# Fitting an antibody to a SnoaL-like protein

The starting design is an antibody Fv that sits across helices and loops of a bacterial SnoaL-like domain-containing protein.

Target: MTERSEASVETLKAITAAFNAHDLDAIMEFFAEDCSLDMPRGPEPWGQRLTGKDAVRAGLATRFAGLPDVHYGEDRHWVSGDLGVSEWLLTGTRADGEKVCVRGCDHWEFRGGEVIRKDSYWKIVEPAT

Starting design: VH: QVQLQESGPGLVKPSETLSLTCTVSGFSDDVFFDHWVRQAPGKGLEWLGVIASTGATYYNTPFTSRLTISVDTSKNQFSLKLSSVTAADTAVYYCARGPSVYRLHWGQGTLVTVSS VL: EIVLTQSPDFQSVTPKEKVTITCRASQSVYFVLHWYQQKPDQSPKLLIKHTSKLESGIPSRFSGSGSGTDFTLTINSLEAEDAATYYCQQADIKRHTFGQGTKLEIK

Residues are numbered sequentially along each chain. Light Tyr30, Phe31 and Val32 cover an alanine-rich helical surface, while the heavy chain meets the target loop carrying Pro68 and Asp69. Heavy Tyr102 and light His50 both hydrogen-bond to target Asp23.

All structures and binding outcomes here come from prediction rather than experiment. Each variant is compared with the incumbent, the best design so far.

## 1. What does heavy p.Tyr58His + light p.Phe31Leu do?

Predicted affinity decreases sharply. In the incumbent, heavy Tyr58 in CDR-H2 hydrogen-bonds to target Asp69, and light Phe31 in CDR-L1 rests against target Ala14, Ala18, Ala26 and Phe30. Smaller side chains may fall short of these partners, but the variant cannot be placed reliably, and neither mutation can be singled out.

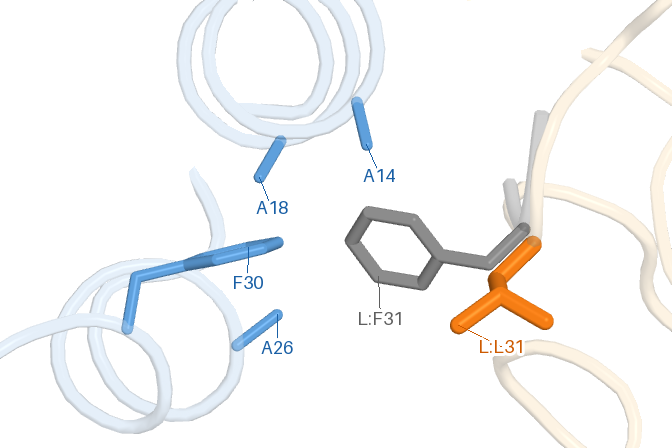
Light p.Phe31Leu, with the old side chain gray, the new one orange, and target Ala14, Ala18, Ala26 and Phe30 blue. Throughout, dashed lines are the polar contacts of just the one model drawn; the discussion ignores those that don't recur across predictions.

## 2. How does heavy p.Val31Tyr + light p.Asp92Ser fare?

This variant is far less likely to bind, by the model. Heavy Val31 in CDR-H1 normally touches target Pro68, and light Asp92 in CDR-L3 meets target Asn20. Tyrosine might crowd the proline's loop, though without a trustworthy pose that remains a guess.

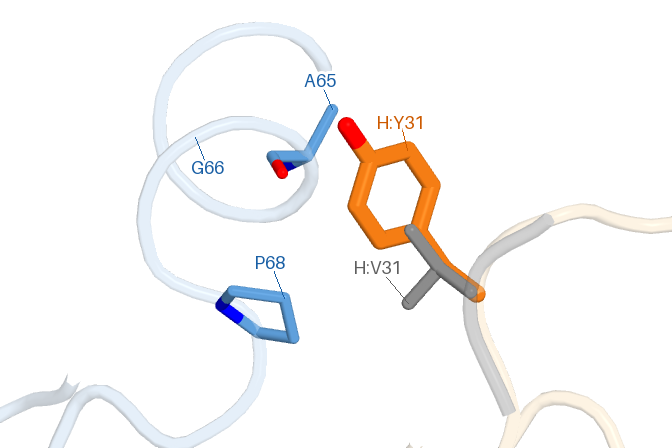
Heavy p.Val31Tyr, overlaid on the incumbent's pose, beside target Ala65, Gly66 and Pro68.

## 3. What happens with heavy p.Tyr102Arg?

Predicted binding is greatly reduced. This CDR-H3 tyrosine lies against target Asp23 and hydrogen-bonds to it. Arginine offers a complementary charge, yet no convincing complex emerges, suggesting that the ring's shape matters more.

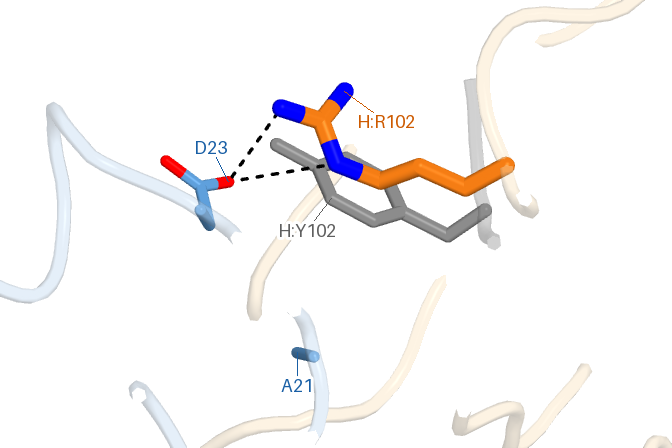
Heavy p.Tyr102Arg near target Ala21 and Asp23.

## 4. What follows from light p.His50Val?

The modelled interface deteriorates badly. The CDR-L2 histidine hydrogen-bonds to target Asp23 and touches target Ala26. Valine's short, nonpolar side chain cannot supply that bond, which may be why the variant has no dependable pose.

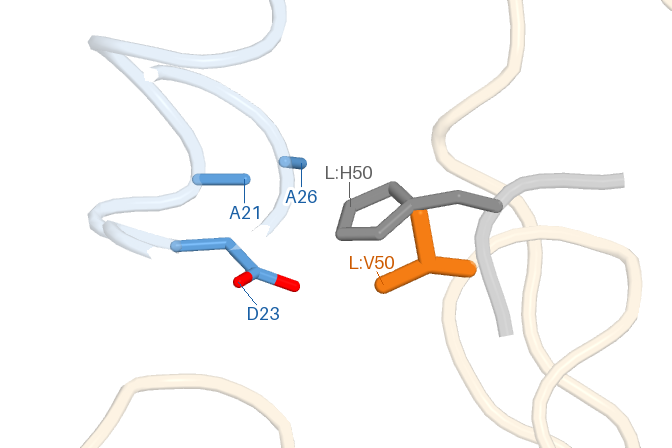
Light p.His50Val beside target Ala21, Asp23 and Ala26.

## 5. What does heavy p.Ala52Val do?

Predicted affinity increases, and this variant becomes the incumbent. The CDR-H2 alanine makes no consistent contact, whereas valine just reaches target Pro68 and Asp69. Its extra methyl groups plausibly fill a small gap beside that loop.

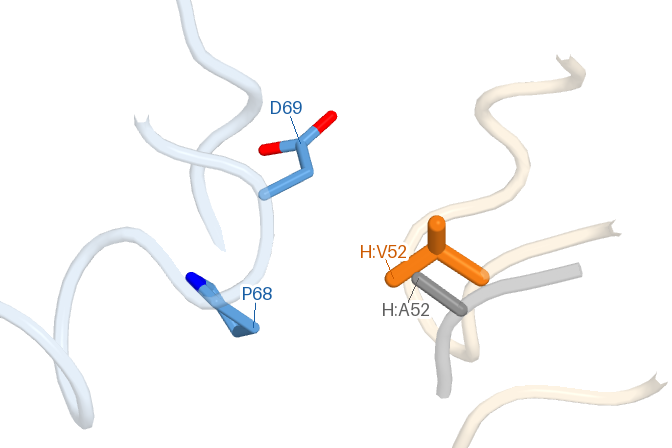
Heavy p.Ala52Val next to target Pro68 and Asp69.

## 6. How does light p.Asp92Asn fare?

The mutation is predicted to be harmful. Aspartate only grazes target Asn20 and His71 in the incumbent, while the similarly sized asparagine settles against Asn20. Losing the negative charge may matter, but the contacts do not explain the decline.

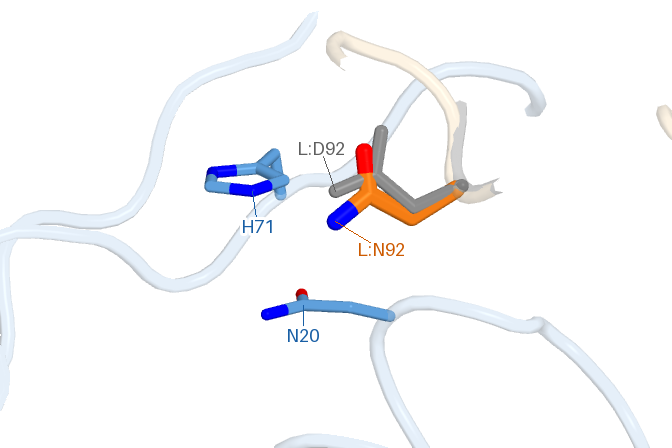
Light p.Asp92Asn with target Asn20 and His71.

## 7. What happens with heavy p.Phe33Tyr?

The modelled interface improves, so the mutation is carried forward. The CDR-H1 ring stays against target Pro68, and its new hydroxyl hydrogen-bonds to that residue's backbone. Heavy Val101 also gains contact with target His22. Proline's carbonyl is a good acceptor, and reaching it without sacrificing packing probably explains the gain.

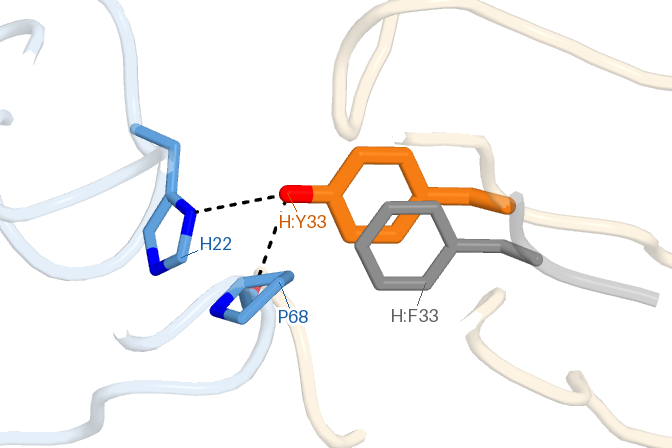
Heavy p.Phe33Tyr beside target His22 and Pro68.

## 8. What follows from heavy p.Ala56Ser?

Predicted binding is reduced. The CDR-H2 alanine rests on target Thr93; serine hydrogen-bonds to both Thr93 and Asp69, while heavy Thr54 loses contact with target Arg94. The new bonds may not repay that loss and the cost of taking a hydroxyl out of water.

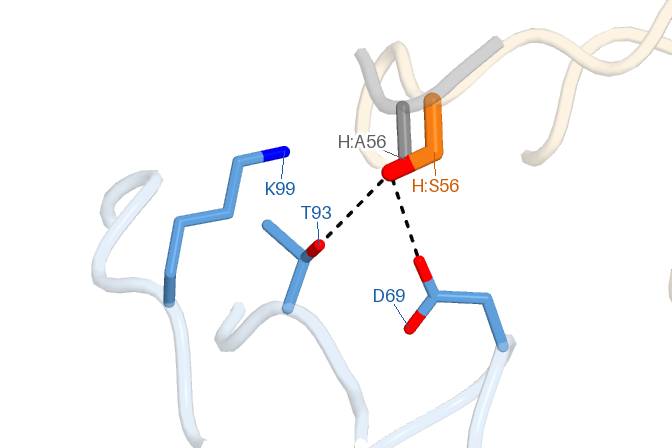
Heavy p.Ala56Ser among target Asp69, Thr93 and Lys99.

## 9. What does heavy p.Val101Leu do?

Predicted binding is essentially unchanged, and the incumbent stays. Valine in CDR-H3 touches target Ala21 and His22, whereas leucine keeps only Ala21. Heavy Thr54 again lets go of target Arg94, so that loss alone seems insufficient to explain the previous result.

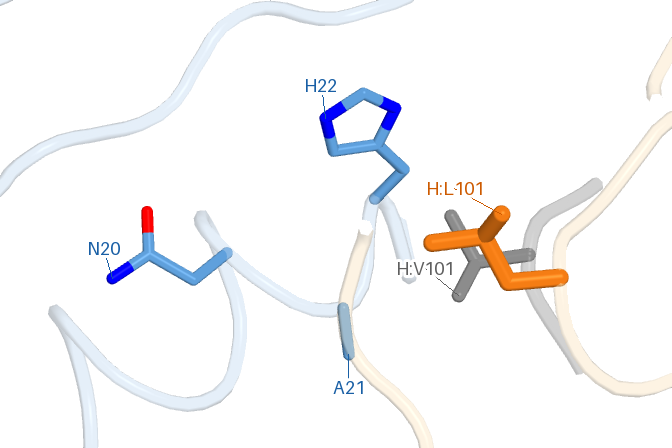
Heavy p.Val101Leu near target Asn20, Ala21 and His22.

## 10. How does heavy p.Tyr102Arg fare on the current incumbent?

Predicted affinity decreases. This time arginine forms a salt bridge with target Asp23 in place of tyrosine's packing, but neighbouring heavy Val101 loses contact with target Ala21. As in variant 3, charge appears a poor substitute for the ring's fit.

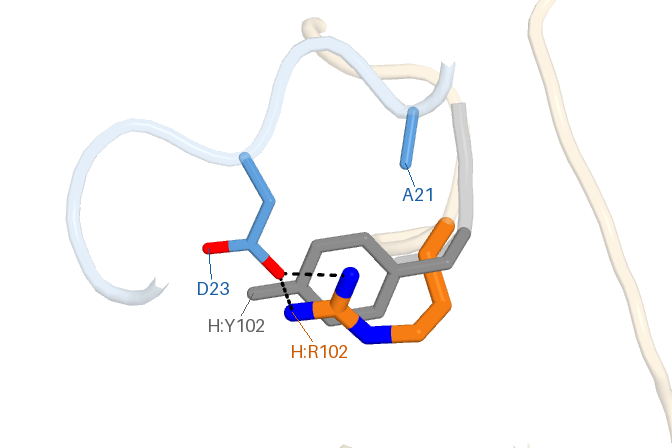
Heavy p.Tyr102Arg alongside target Ala21 and Asp23.

## 11. What happens with heavy p.Ala56Ser + light p.Asp92Asn?

The combination is less likely to bind, by the model. The serine again bonds to target Asp69 and Thr93, and heavy Thr54 parts from target Arg94. The asparagine merely brushes target Asn20. Each mutation is unfavourable alone, and pairing them brings no rescue.

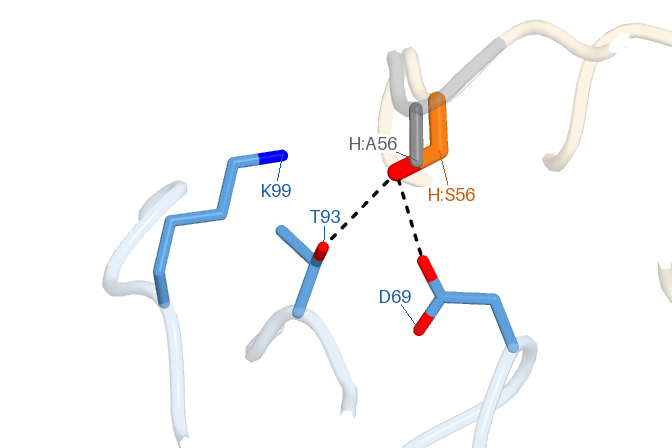
Heavy p.Ala56Ser with target Asp69, Thr93 and Lys99.

## 12. What follows from heavy p.Tyr58His?

The modelled interface deteriorates. Tyrosine lies against target Asp69 and hydrogen-bonds to it, but histidine hardly makes contact, probably because it is too short. This may account for part of the decline in variant 1.

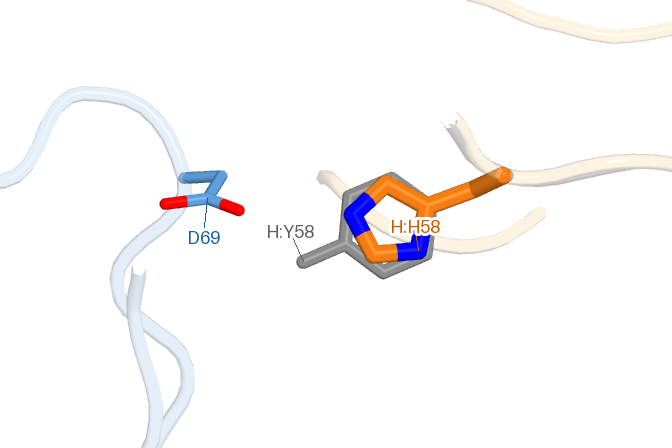
Heavy p.Tyr58His beside target Asp69.

## 13. What does heavy p.Thr54Asn + light p.Val32Met do?

Predicted binding is improved, and both mutations join the incumbent. In CDR-H2, threonine touches target Pro68, Arg94 and Ala95; asparagine keeps Pro68 and hydrogen-bonds to target Asp69 and the backbone of target Thr93. In CDR-L1, methionine retains valine's contact with target Ala17 and extends to Ala18.

Elsewhere, heavy Ala56 picks up target Asp69, and heavy Val101 loses target His22. An amide suits polar partners and a flexible hydrophobe suits alanines, so either mutation, or both, could be responsible.

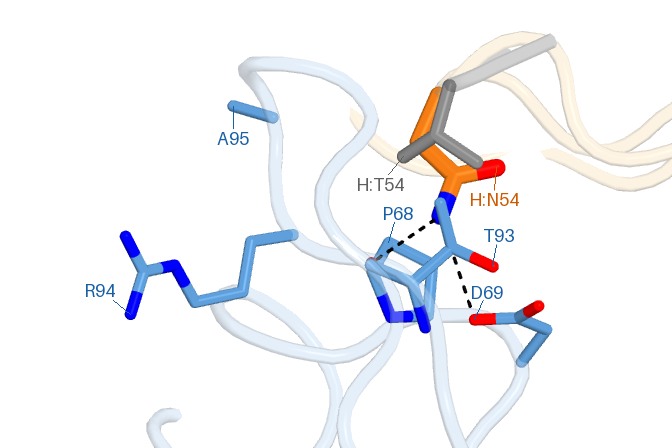
Heavy p.Thr54Asn among target Pro68, Asp69, Thr93, Arg94 and Ala95.

## 14. How does heavy p.Tyr33Ile + light p.Ile93Gln fare?

Predicted affinity decreases steeply. Heavy Tyr33 by now hydrogen-bonds to target His22 as well as the Pro68 backbone, and isoleucine makes no lasting contact in its place. In CDR-L3, glutamine preserves the backbone bond with target Asn20 and the contact with His22, but loses Asp69. The missing tyrosine looks the likelier cause, although neither mutation is tested alone.

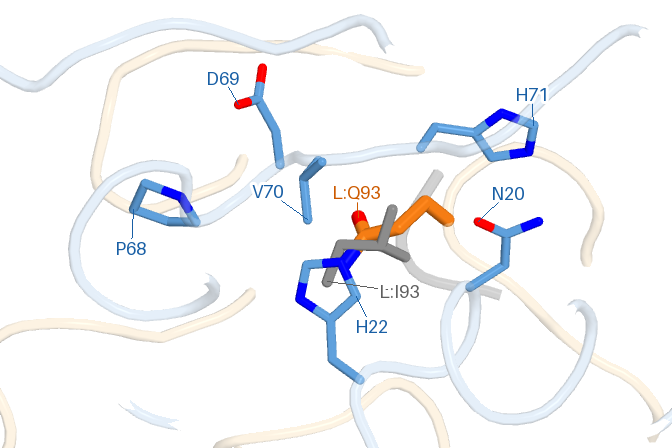
Light p.Ile93Gln near target Asn20, His22, Asp69 and His71.

## 15. What happens with heavy p.Tyr58Phe + light p.Ala91Pro?

The pair is predicted to be harmful. Phenylalanine still touches target Asp69 but has no hydroxyl to bond with it. Proline in CDR-L3 meets target Ala21 more fully than alanine does.

Meanwhile, heavy Tyr33 shifts its packing from target Pro68 to His22, heavy Tyr102 loses its bond to target Asp23, and light Asp92 comes away from target Asn20. The missing hydroxyl, a proline-induced rearrangement, or both may be to blame.

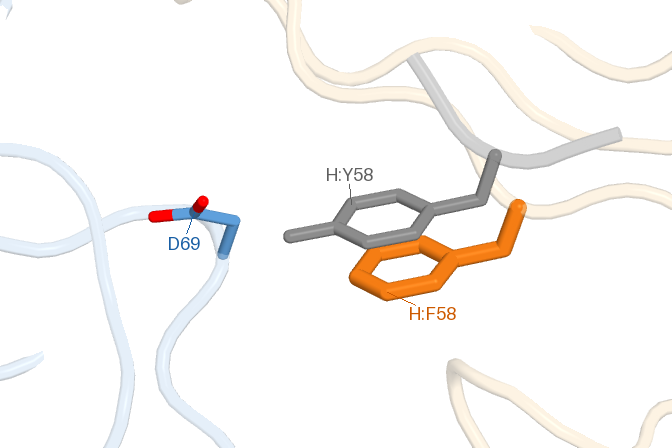
Heavy p.Tyr58Phe next to target Asp69.

## What this target wants

The best design is variant 13, carrying heavy p.Phe33Tyr + heavy p.Ala52Val + heavy p.Thr54Asn + light p.Val32Met. Its predicted binding is greatly improved over the start, with moderate confidence in the modelled interface.

Final design: VH: QVQLQESGPGLVKPSETLSLTCTVSGFSDDVFYDHWVRQAPGKGLEWLGVIVSNGATYYNTPFTSRLTISVDTSKNQFSLKLSSVTAADTAVYYCARGPSVYRLHWGQGTLVTVSS VL: EIVLTQSPDFQSVTPKEKVTITCRASQSVYFMLHWYQQKPDQSPKLLIKHTSKLESGIPSRFSGSGSGTDFTLTINSLEAEDAATYYCQQADIKRHTFGQGTKLEIK

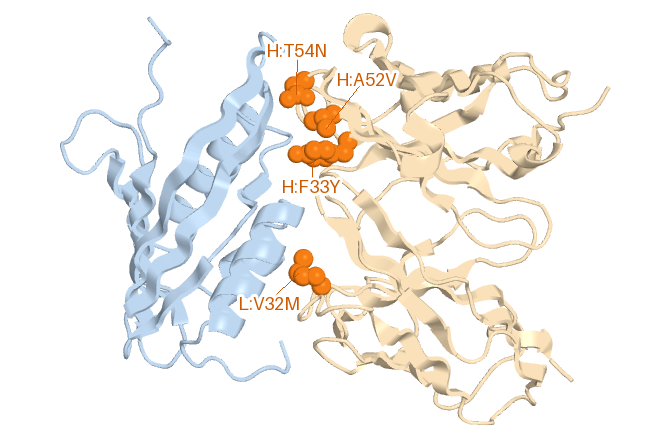
The final complex, with the target pale blue, the binder pale orange, and side chains that differ from the start as orange spheres.

Around target Pro68 and Asp69, the predictions favour close packing with well-placed hydrogen bonds: tyrosines at heavy 33 and 58, valine at heavy 52, and alanine at heavy 56. Asparagine at heavy 54 is favoured together with methionine at light 32, which joins aromatic light Tyr30 and Phe31 on the target's helices.

At target Asp23, the model prefers heavy Tyr102 and light His50, while nearby heavy 101 accepts valine or leucine. Light 92 does better as aspartate than asparagine. The backbone bond from light Ile93 to target Asn20 and the salt bridge from light Lys53 to target Glu29 persist from the start.

The predictions argue against replacing the interface's rings with smaller side chains, and against arginine at heavy 102 or serine at heavy 56. An added polar bond seems most useful when the packing around it survives.